# Side-chain swaps in a minibinder against an actinomycete polyketide cyclase family protein

The target is an Actinomycetes protein of the polyketide cyclase / dehydrase and lipid transport family, and the sequence shown may be one domain of it.

Target sequence: MPLVDVLQETFVAAAPGLVADALAEPAVAADLWPELAVTVTQRRGLEGQRYVVRGAWIGTAELWLEPCADGVLVHSYLRLDPAAGPVSARAARREAARRRRTMRWGLWRHKDRIEAGRAPGTAAVGTMVDRTAR

Starting binder, 70 residues: MTREEEFLEFAREQIADFLEQVYDNVVRYLEKHREEGMPLEEAIEHAKKNIPIQFLLLLRRIFREMEKLL

Predicted complex (target, then binder):
Amino acid sequence: MPLVDVLQETFVAAAPGLVADALAEPAVAADLWPELAVTVTQRRGLEGQRYVVRGAWIGTAELWLEPCADGVLVHSYLRLDPAAGPVSARAARREAARRRRTMRWGLWRHKDRIEAGRAPGTAAVGTMVDRTAR
Amino acid sequence: MTREEEFLEFAREQIADFLEQVYDNVVRYLEKHREEGMPLEEAIEHAKKNIPIQFLLLLRRIFREMEKLL
């Protein structure tokens, strides 16, 4: 089991195609996982993408997009181990907590960007969606 | 540690994180009001709408993990 194993989720009230395109931008990964060397390893279209992490921490990351109601549940995963030498349980818990908070605020920033102009309780942004992209 | 004990530790961590999310969600919309000019009534409505979704996600995570004990 990875020493850092975190998940943050948010709902984005927008069409799946718009969410997928917006969250595929490199700036998103930089906001969710700053200071980590993150590279896309698999693009999954409407389902998101998977990443590998290198450097002082090694492991994987993922954005998994789950269609839900009038939008998308965005699942952000980060699984890391130190590249060299052991790290205390306390240090690992501190790093996991820091990563959870960074991912939370990063997801919310991009949720707001994607939902821009939508008032609470109104229709999702861009409700006409091309469902053939897989 | 038993599988049940591992699950309970996971559930406790998820619940603690959710409480932190509630606080951060309130802070976030108050900041939008103060820094971005969102009317306060609108900020409150956004904050209220986001909490039920986060709670449902918490319950899904916990029960999906609990089901793995089967």

The site on the target has three parts. A helix carries several arginines, Trp105, Trp108 and Asp112. Strands contribute Leu7 through Phe11, along with Glu66, Leu73 and His75, and a loop adds Arg118, Pro120 and Gly121. The binder's first helix mainly faces the target helix, while its second meets the strands and loop.

Every complex here is a computed model, and every outcome is predicted from such models rather than measured. Each candidate is made from the baseline, the best design so far, and compared with it.

## 1. D24A

What happens when Asp24, in the binder's first helix, becomes alanine?

Prediction: D24A underperforms in silico, and the baseline stays. Asp24 forms salt bridges with target Arg101 and Arg104 and rests against Arg104, Trp105 and Trp108. Alanine keeps only the Trp108 contact, and binder Glu20 also loses its bridge to Arg101. A methyl group probably offers too little to replace these interactions.

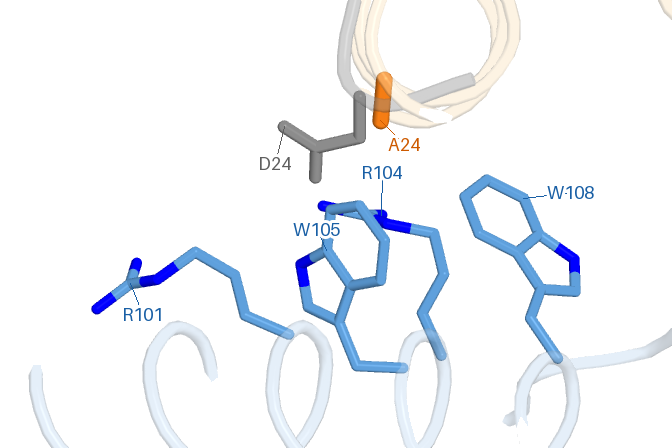
D24A, with the old side chain in gray, the new one in orange, and target Arg101, Arg104, Trp105 and Trp108 in blue. The close-ups each come from a single predicted structure, whose polar contacts are dashed; the text counts only contacts that most of the models share.

## 2. R60I

How does isoleucine fare in place of Arg60, in the binder's second helix?

Prediction: With R60I, computed binding goes down sharply. Arg60 makes a salt bridge with Glu66 on a target strand, which a short, uncharged side chain cannot do. The candidate cannot be placed reliably on the target, so its new contacts are unknown.

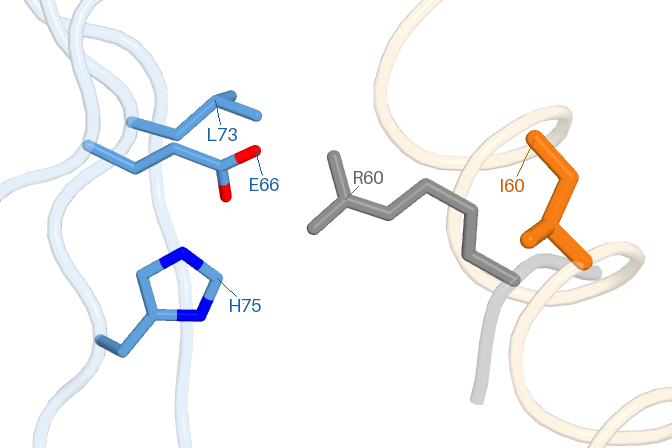
R60I laid onto the earlier design's pose, beside target Glu66, Leu73 and His75.

## 3. R60F

What does phenylalanine do at the same binder position?

Prediction: R60F comes out far behind in the prediction, so Arg60 stays. Again the model gives no trustworthy arrangement of the complex. The result suggests that aromatic bulk is no substitute for a positive charge near target Glu66.

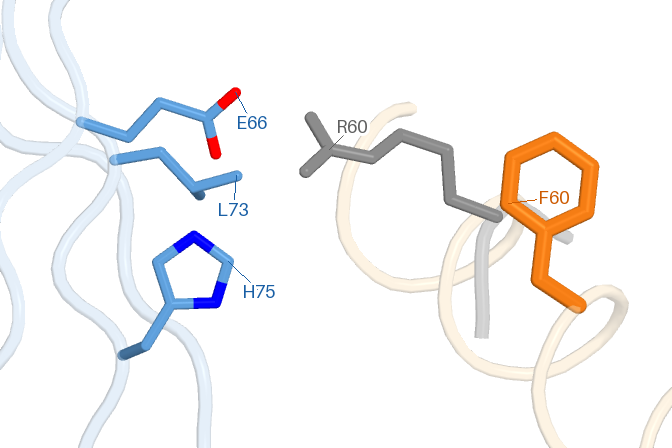
R60F with target Glu66, Leu73 and His75.

## 4. Q21T

What follows when Gln21, in the binder's first helix, becomes threonine?

Prediction: The modelled interface improves, and Q21T joins the baseline. Glutamine simply lies against target Arg104. Threonine keeps that contact, adds a hydrogen bond to the same arginine and touches target Trp108. Its hydroxyl and methyl groups seem to suit a spot between charged and aromatic neighbours, even though binder Glu45 and His46 lose touch with target Pro120.

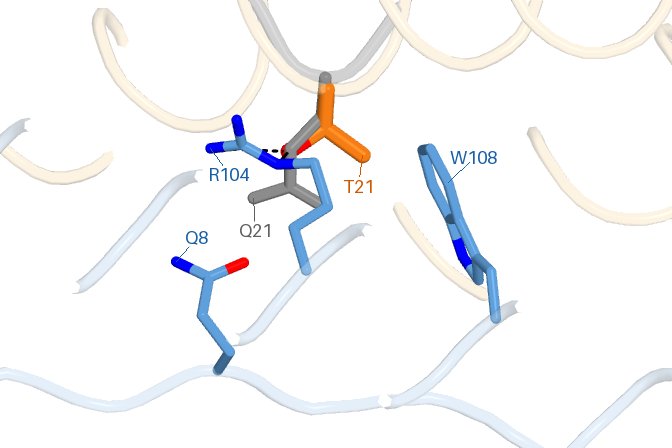
Q21T among target Gln8, Arg104 and Trp108.

## 5. N25L

One helical turn along, how does leucine compare with binder Asn25?

Prediction: N25L outperforms the baseline in silico and is carried forward. Both side chains sit against target Trp108. Leucine may fit the nonpolar ring better in this setting, but the unchanged contacts do not explain the gain.

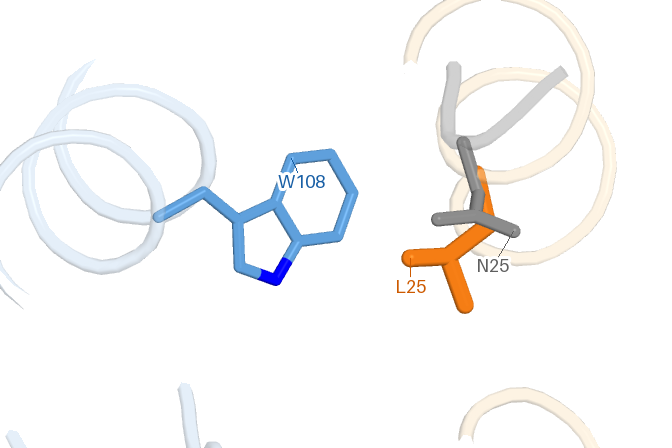
N25L beside target Trp108.

## 6. D17L and T21Q

What if binder Asp17, also in the first helix, becomes leucine while Thr21 returns to glutamine?

Prediction: The modelled interface deteriorates greatly, and neither swap is kept. Leu17 still touches target Arg100 but lacks the aspartate's hydrogen bond to Gln8 and salt bridge to Arg104. Gln21 gives up threonine's hydrogen bond to Arg104 and its contact with Trp108. New hydrogen bonds appear elsewhere, but the losses around Arg104 probably outweigh them. The effect of D17L alone is untested.

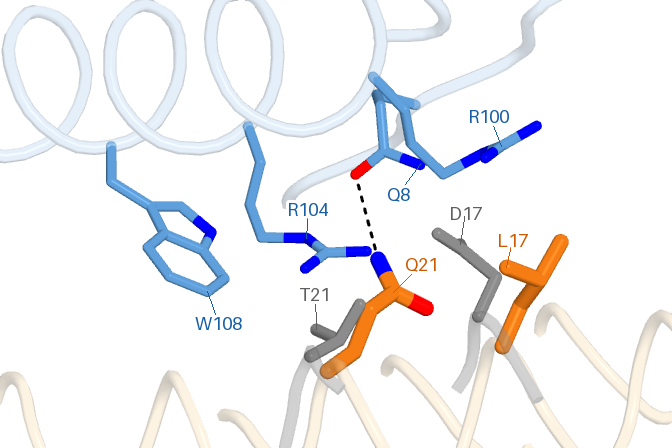
D17L and T21Q with target Gln8, Arg100, Arg104 and Trp108.

## 7. L25Y

How does an aromatic ring fare in place of binder Leu25?

Prediction: L25Y comes out behind in the prediction, and leucine stays. Tyrosine meets target Trp108 as leucine does, and binder Asn50 gains a hydrogen bond to target Lys111. These contacts offer no clear cause, though the larger ring may fit less comfortably.

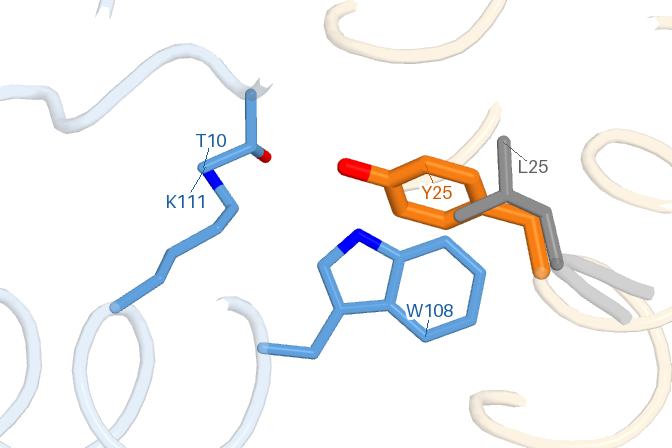
L25Y with target Thr10, Trp108 and Lys111.

## 8. E20K

What comes of reversing the charge of Glu20, in the binder's first helix?

Prediction: Computed binding goes down with E20K, which is dropped. Glutamate forms salt bridges with target Arg101 and Arg104, whereas lysine only grazes Arg104. The likely cost is trading attraction for repulsion beside a positively charged patch.

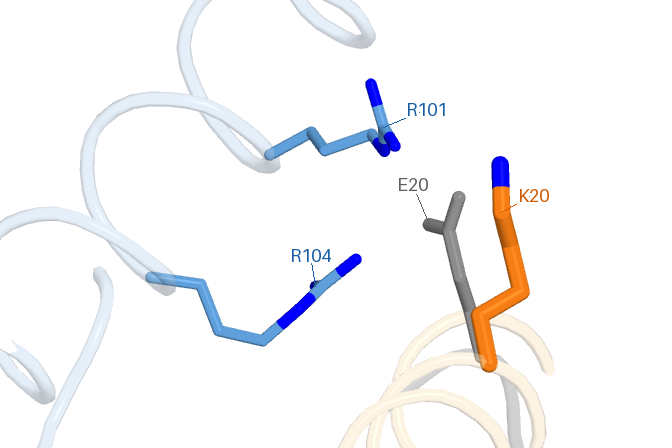
E20K beside target Arg101 and Arg104.

## 9. K49E

What comes of reversing the charge of Lys49, in the binder's second helix?

Prediction: Computed binding goes up, and K49E enters the baseline. Lysine puts a positive charge near Arg118 in the target loop. Glutamate forms a salt bridge with that arginine, rests on Pro120 and accepts a hydrogen bond from the Gly121 backbone. Binder Asn50 also gains a hydrogen bond to target Lys111. Turning a repulsion into an attraction plausibly accounts for much of the gain.

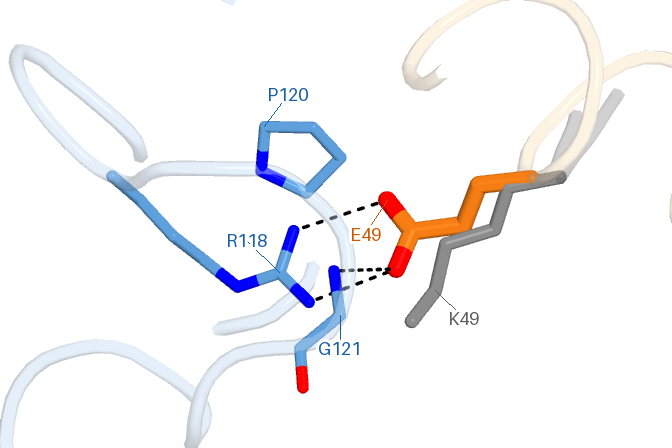
K49E with target Arg118, Pro120 and Gly121.

## 10. L57S

How does a small, polar serine do in place of Leu57, in the binder's second helix?

Prediction: L57S underperforms in silico and is set aside. Leucine lies across Glu9 and Leu73 of the target strands, while serine makes only a hydrogen bond to Glu9. That bond, formed in competition with water, apparently does not repay the lost packing.

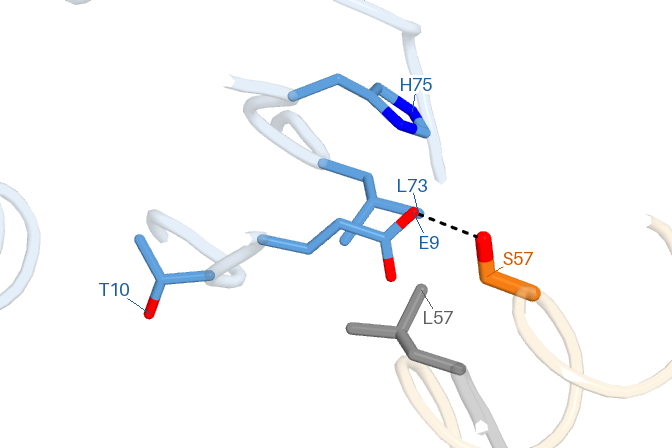
L57S with target Glu9, Thr10, Leu73 and His75.

## 11. D24I

What happens when binder Asp24 becomes isoleucine?

Prediction: D24I comes out about level in the prediction, so Asp24 remains. Isoleucine touches target Arg104 but loses the salt bridge to it, the hydrogen bond to Trp105 and the packing against both tryptophans. Elsewhere, binder Lys32 reaches target Trp108 and binder Leu57 reaches target Thr10, which may compensate. A charge at position 24 appears not to be essential.

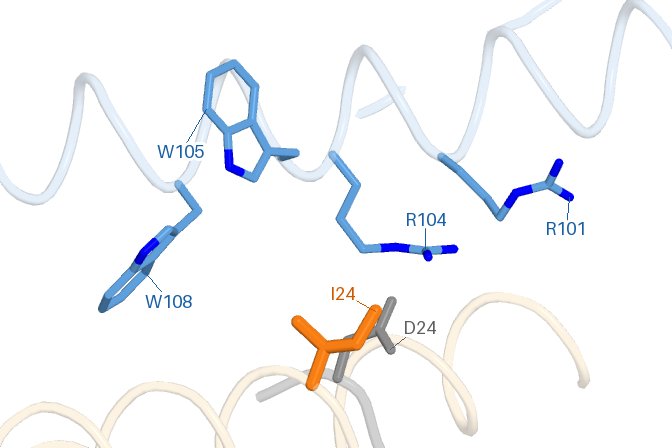
D24I among target Arg101, Arg104, Trp105 and Trp108.

## 12. R28F and Y29S

What if Arg28 becomes phenylalanine and Tyr29 becomes serine, both in the binder's first helix?

Prediction: The pair comes out ahead in the prediction, and both swaps are carried forward. Phe28 gives up arginine's salt bridge to target Asp112, but keeps both tryptophan contacts and adds packing against Arg109 and Asp112. Binder Val27 and Glu31 also settle against Trp105. Tyr29 only brushes target Lys111, and Ser29 has no lasting partner. Broader packing on the target helix is a plausible cause, although neither swap is tested alone.

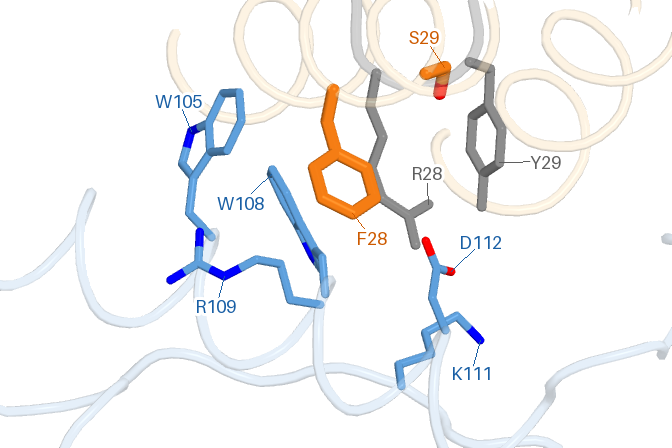
R28F and Y29S with target Trp105, Trp108, Arg109, Lys111 and Asp112.

## 13. L25V

How does the shorter valine compare with binder Leu25?

Prediction: With L25V the modelled interface deteriorates, and the baseline is unchanged. Valine still contacts target Trp108, so no lost partner explains the result. Its shorter reach or its lower preference for helices could be responsible.

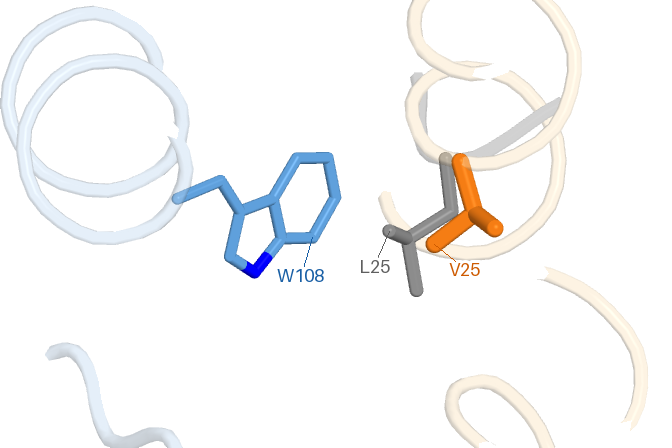
L25V beside target Trp108.

## 14. R60D

What does a negative charge do in place of binder Arg60?

Prediction: R60D underperforms in silico and is not kept. The salt bridge to target Glu66 disappears, and aspartate finds no stable contact of its own. Binder Glu20 also loses its bridge to target Arg104. All three replacements for Arg60 point to the value of the Glu66 pairing, though the contacts do not explain why the hydrophobic ones cost more against their own baseline.

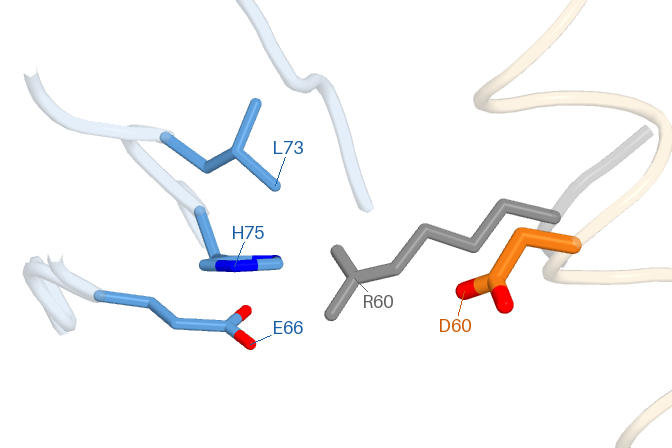
R60D with target Glu66, Leu73 and His75.

## 15. D24V

How does valine fare in place of binder Asp24?

Prediction: Computed binding goes down with D24V, so aspartate stays. Valine touches target Arg104 and Trp105 but loses the Arg104 salt bridge and the Trp108 contact. Binder Thr21 also stops packing against Arg104 and Trp108, and binder Phe28 leaves target Arg109. Since isoleucine lacks the bridge too and holds level, this wider loosening may matter more than the charge.

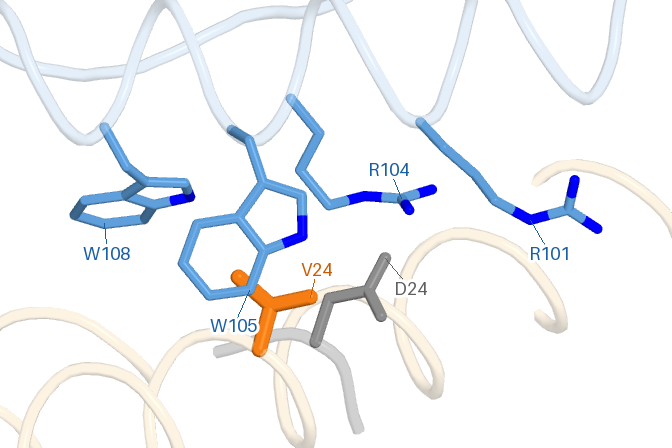
D24V among target Arg101, Arg104, Trp105 and Trp108.

## 16. F28V

What follows when binder Phe28 becomes valine?

Prediction: F28V comes out behind in the prediction and is discarded. Valine holds on to target Trp105 and Trp108 but no longer reaches Arg109 or Asp112. The breadth of the ring seems to count here, beyond its being hydrophobic.

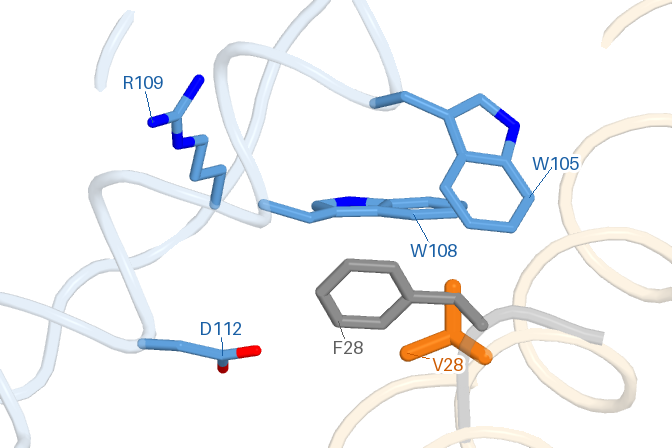
F28V with target Trp105, Trp108, Arg109 and Asp112.

## 17. F28A and E49D

What if two binder side chains shorten together, Phe28 to alanine and Glu49 to aspartate?

Prediction: This candidate underperforms by a wide margin in silico, and the baseline stands. Of phenylalanine's target partners, Ala28 keeps only Trp105. Asp49 retains the salt bridge to target Arg118 and the Pro120 contact, and avoids the like charge of Glu115, but misses the Gly121 backbone. Lost reach at either position could contribute, and their shares cannot be separated.

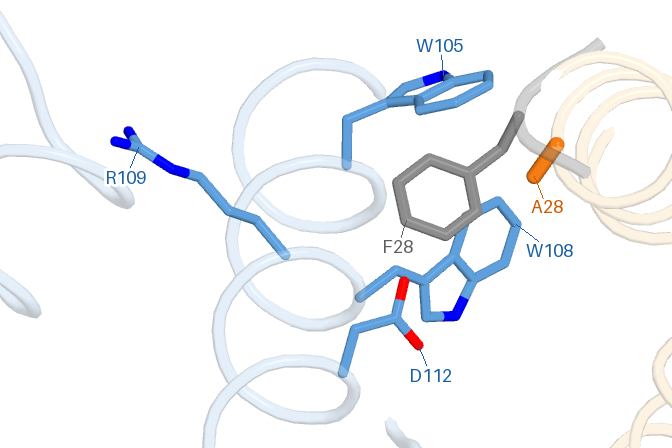
F28A with target Trp105, Trp108, Arg109 and Asp112.

## 18. L25N

What happens when binder Leu25 returns to the original asparagine?

Prediction: Computed binding holds about steady with L25N, and leucine is retained. Either residue rests on target Trp108, and with asparagine, binder Asp24 regains packing against target Arg104. Leucine's advantage in candidate 5 may therefore depend on its surroundings, which now include Phe28 one turn away.

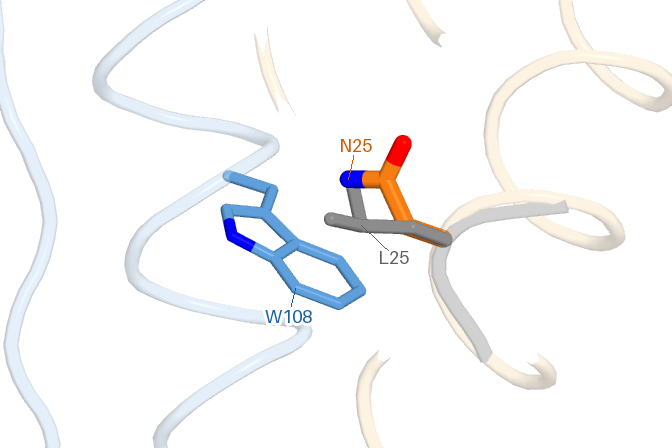
L25N beside target Trp108.

## The best design

The best design overall is candidate 12, which carries Q21T, N25L, R28F, Y29S and K49E. It comes out far ahead of the start in the prediction, and its interface is modelled with confidence.

Final sequence: MTREEEFLEFAREQIADFLETVYDLVVFSLEKHREEGMPLEEAIEHAKENIPIQFLLLLRRIFREMEKLL

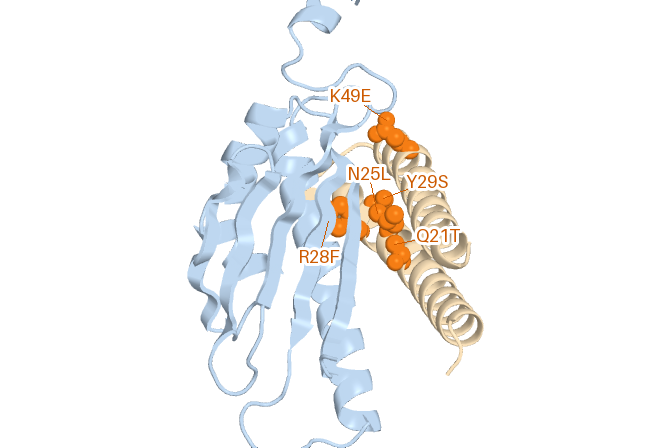
The whole final complex, with the target in pale blue, the binder in pale orange and the side chains that differ from the start as orange spheres.

## What this target wants from a binder

Opposite the arginines of the target helix, the predictions favor acidic and hydrogen-bonding side chains. Binder Asp17, Glu20 and Asp24 all pair with target Arg104, and Thr21 hydrogen-bonds to it while touching Trp108. The case for Asp17 rests on a double swap, and position 24 tolerates isoleucine.

Over target Trp105 and Trp108, they favor a broad ring at binder position 28, with phenylalanine adopted alongside Ser29. At position 25, leucine does better than valine or tyrosine, though asparagine matches it in the final setting.

On the binder's second helix, the predictions favor a glutamate at 49 that reaches both target Arg118 and the Gly121 backbone, a hydrophobic leucine at 57 against the strands, and an arginine at 60 opposite target Glu66.

They disfavor lysine at binder positions 20 and 49, alanine or valine at 24, small side chains at 28 and 57, and acidic or, above all, hydrophobic replacements for Arg60.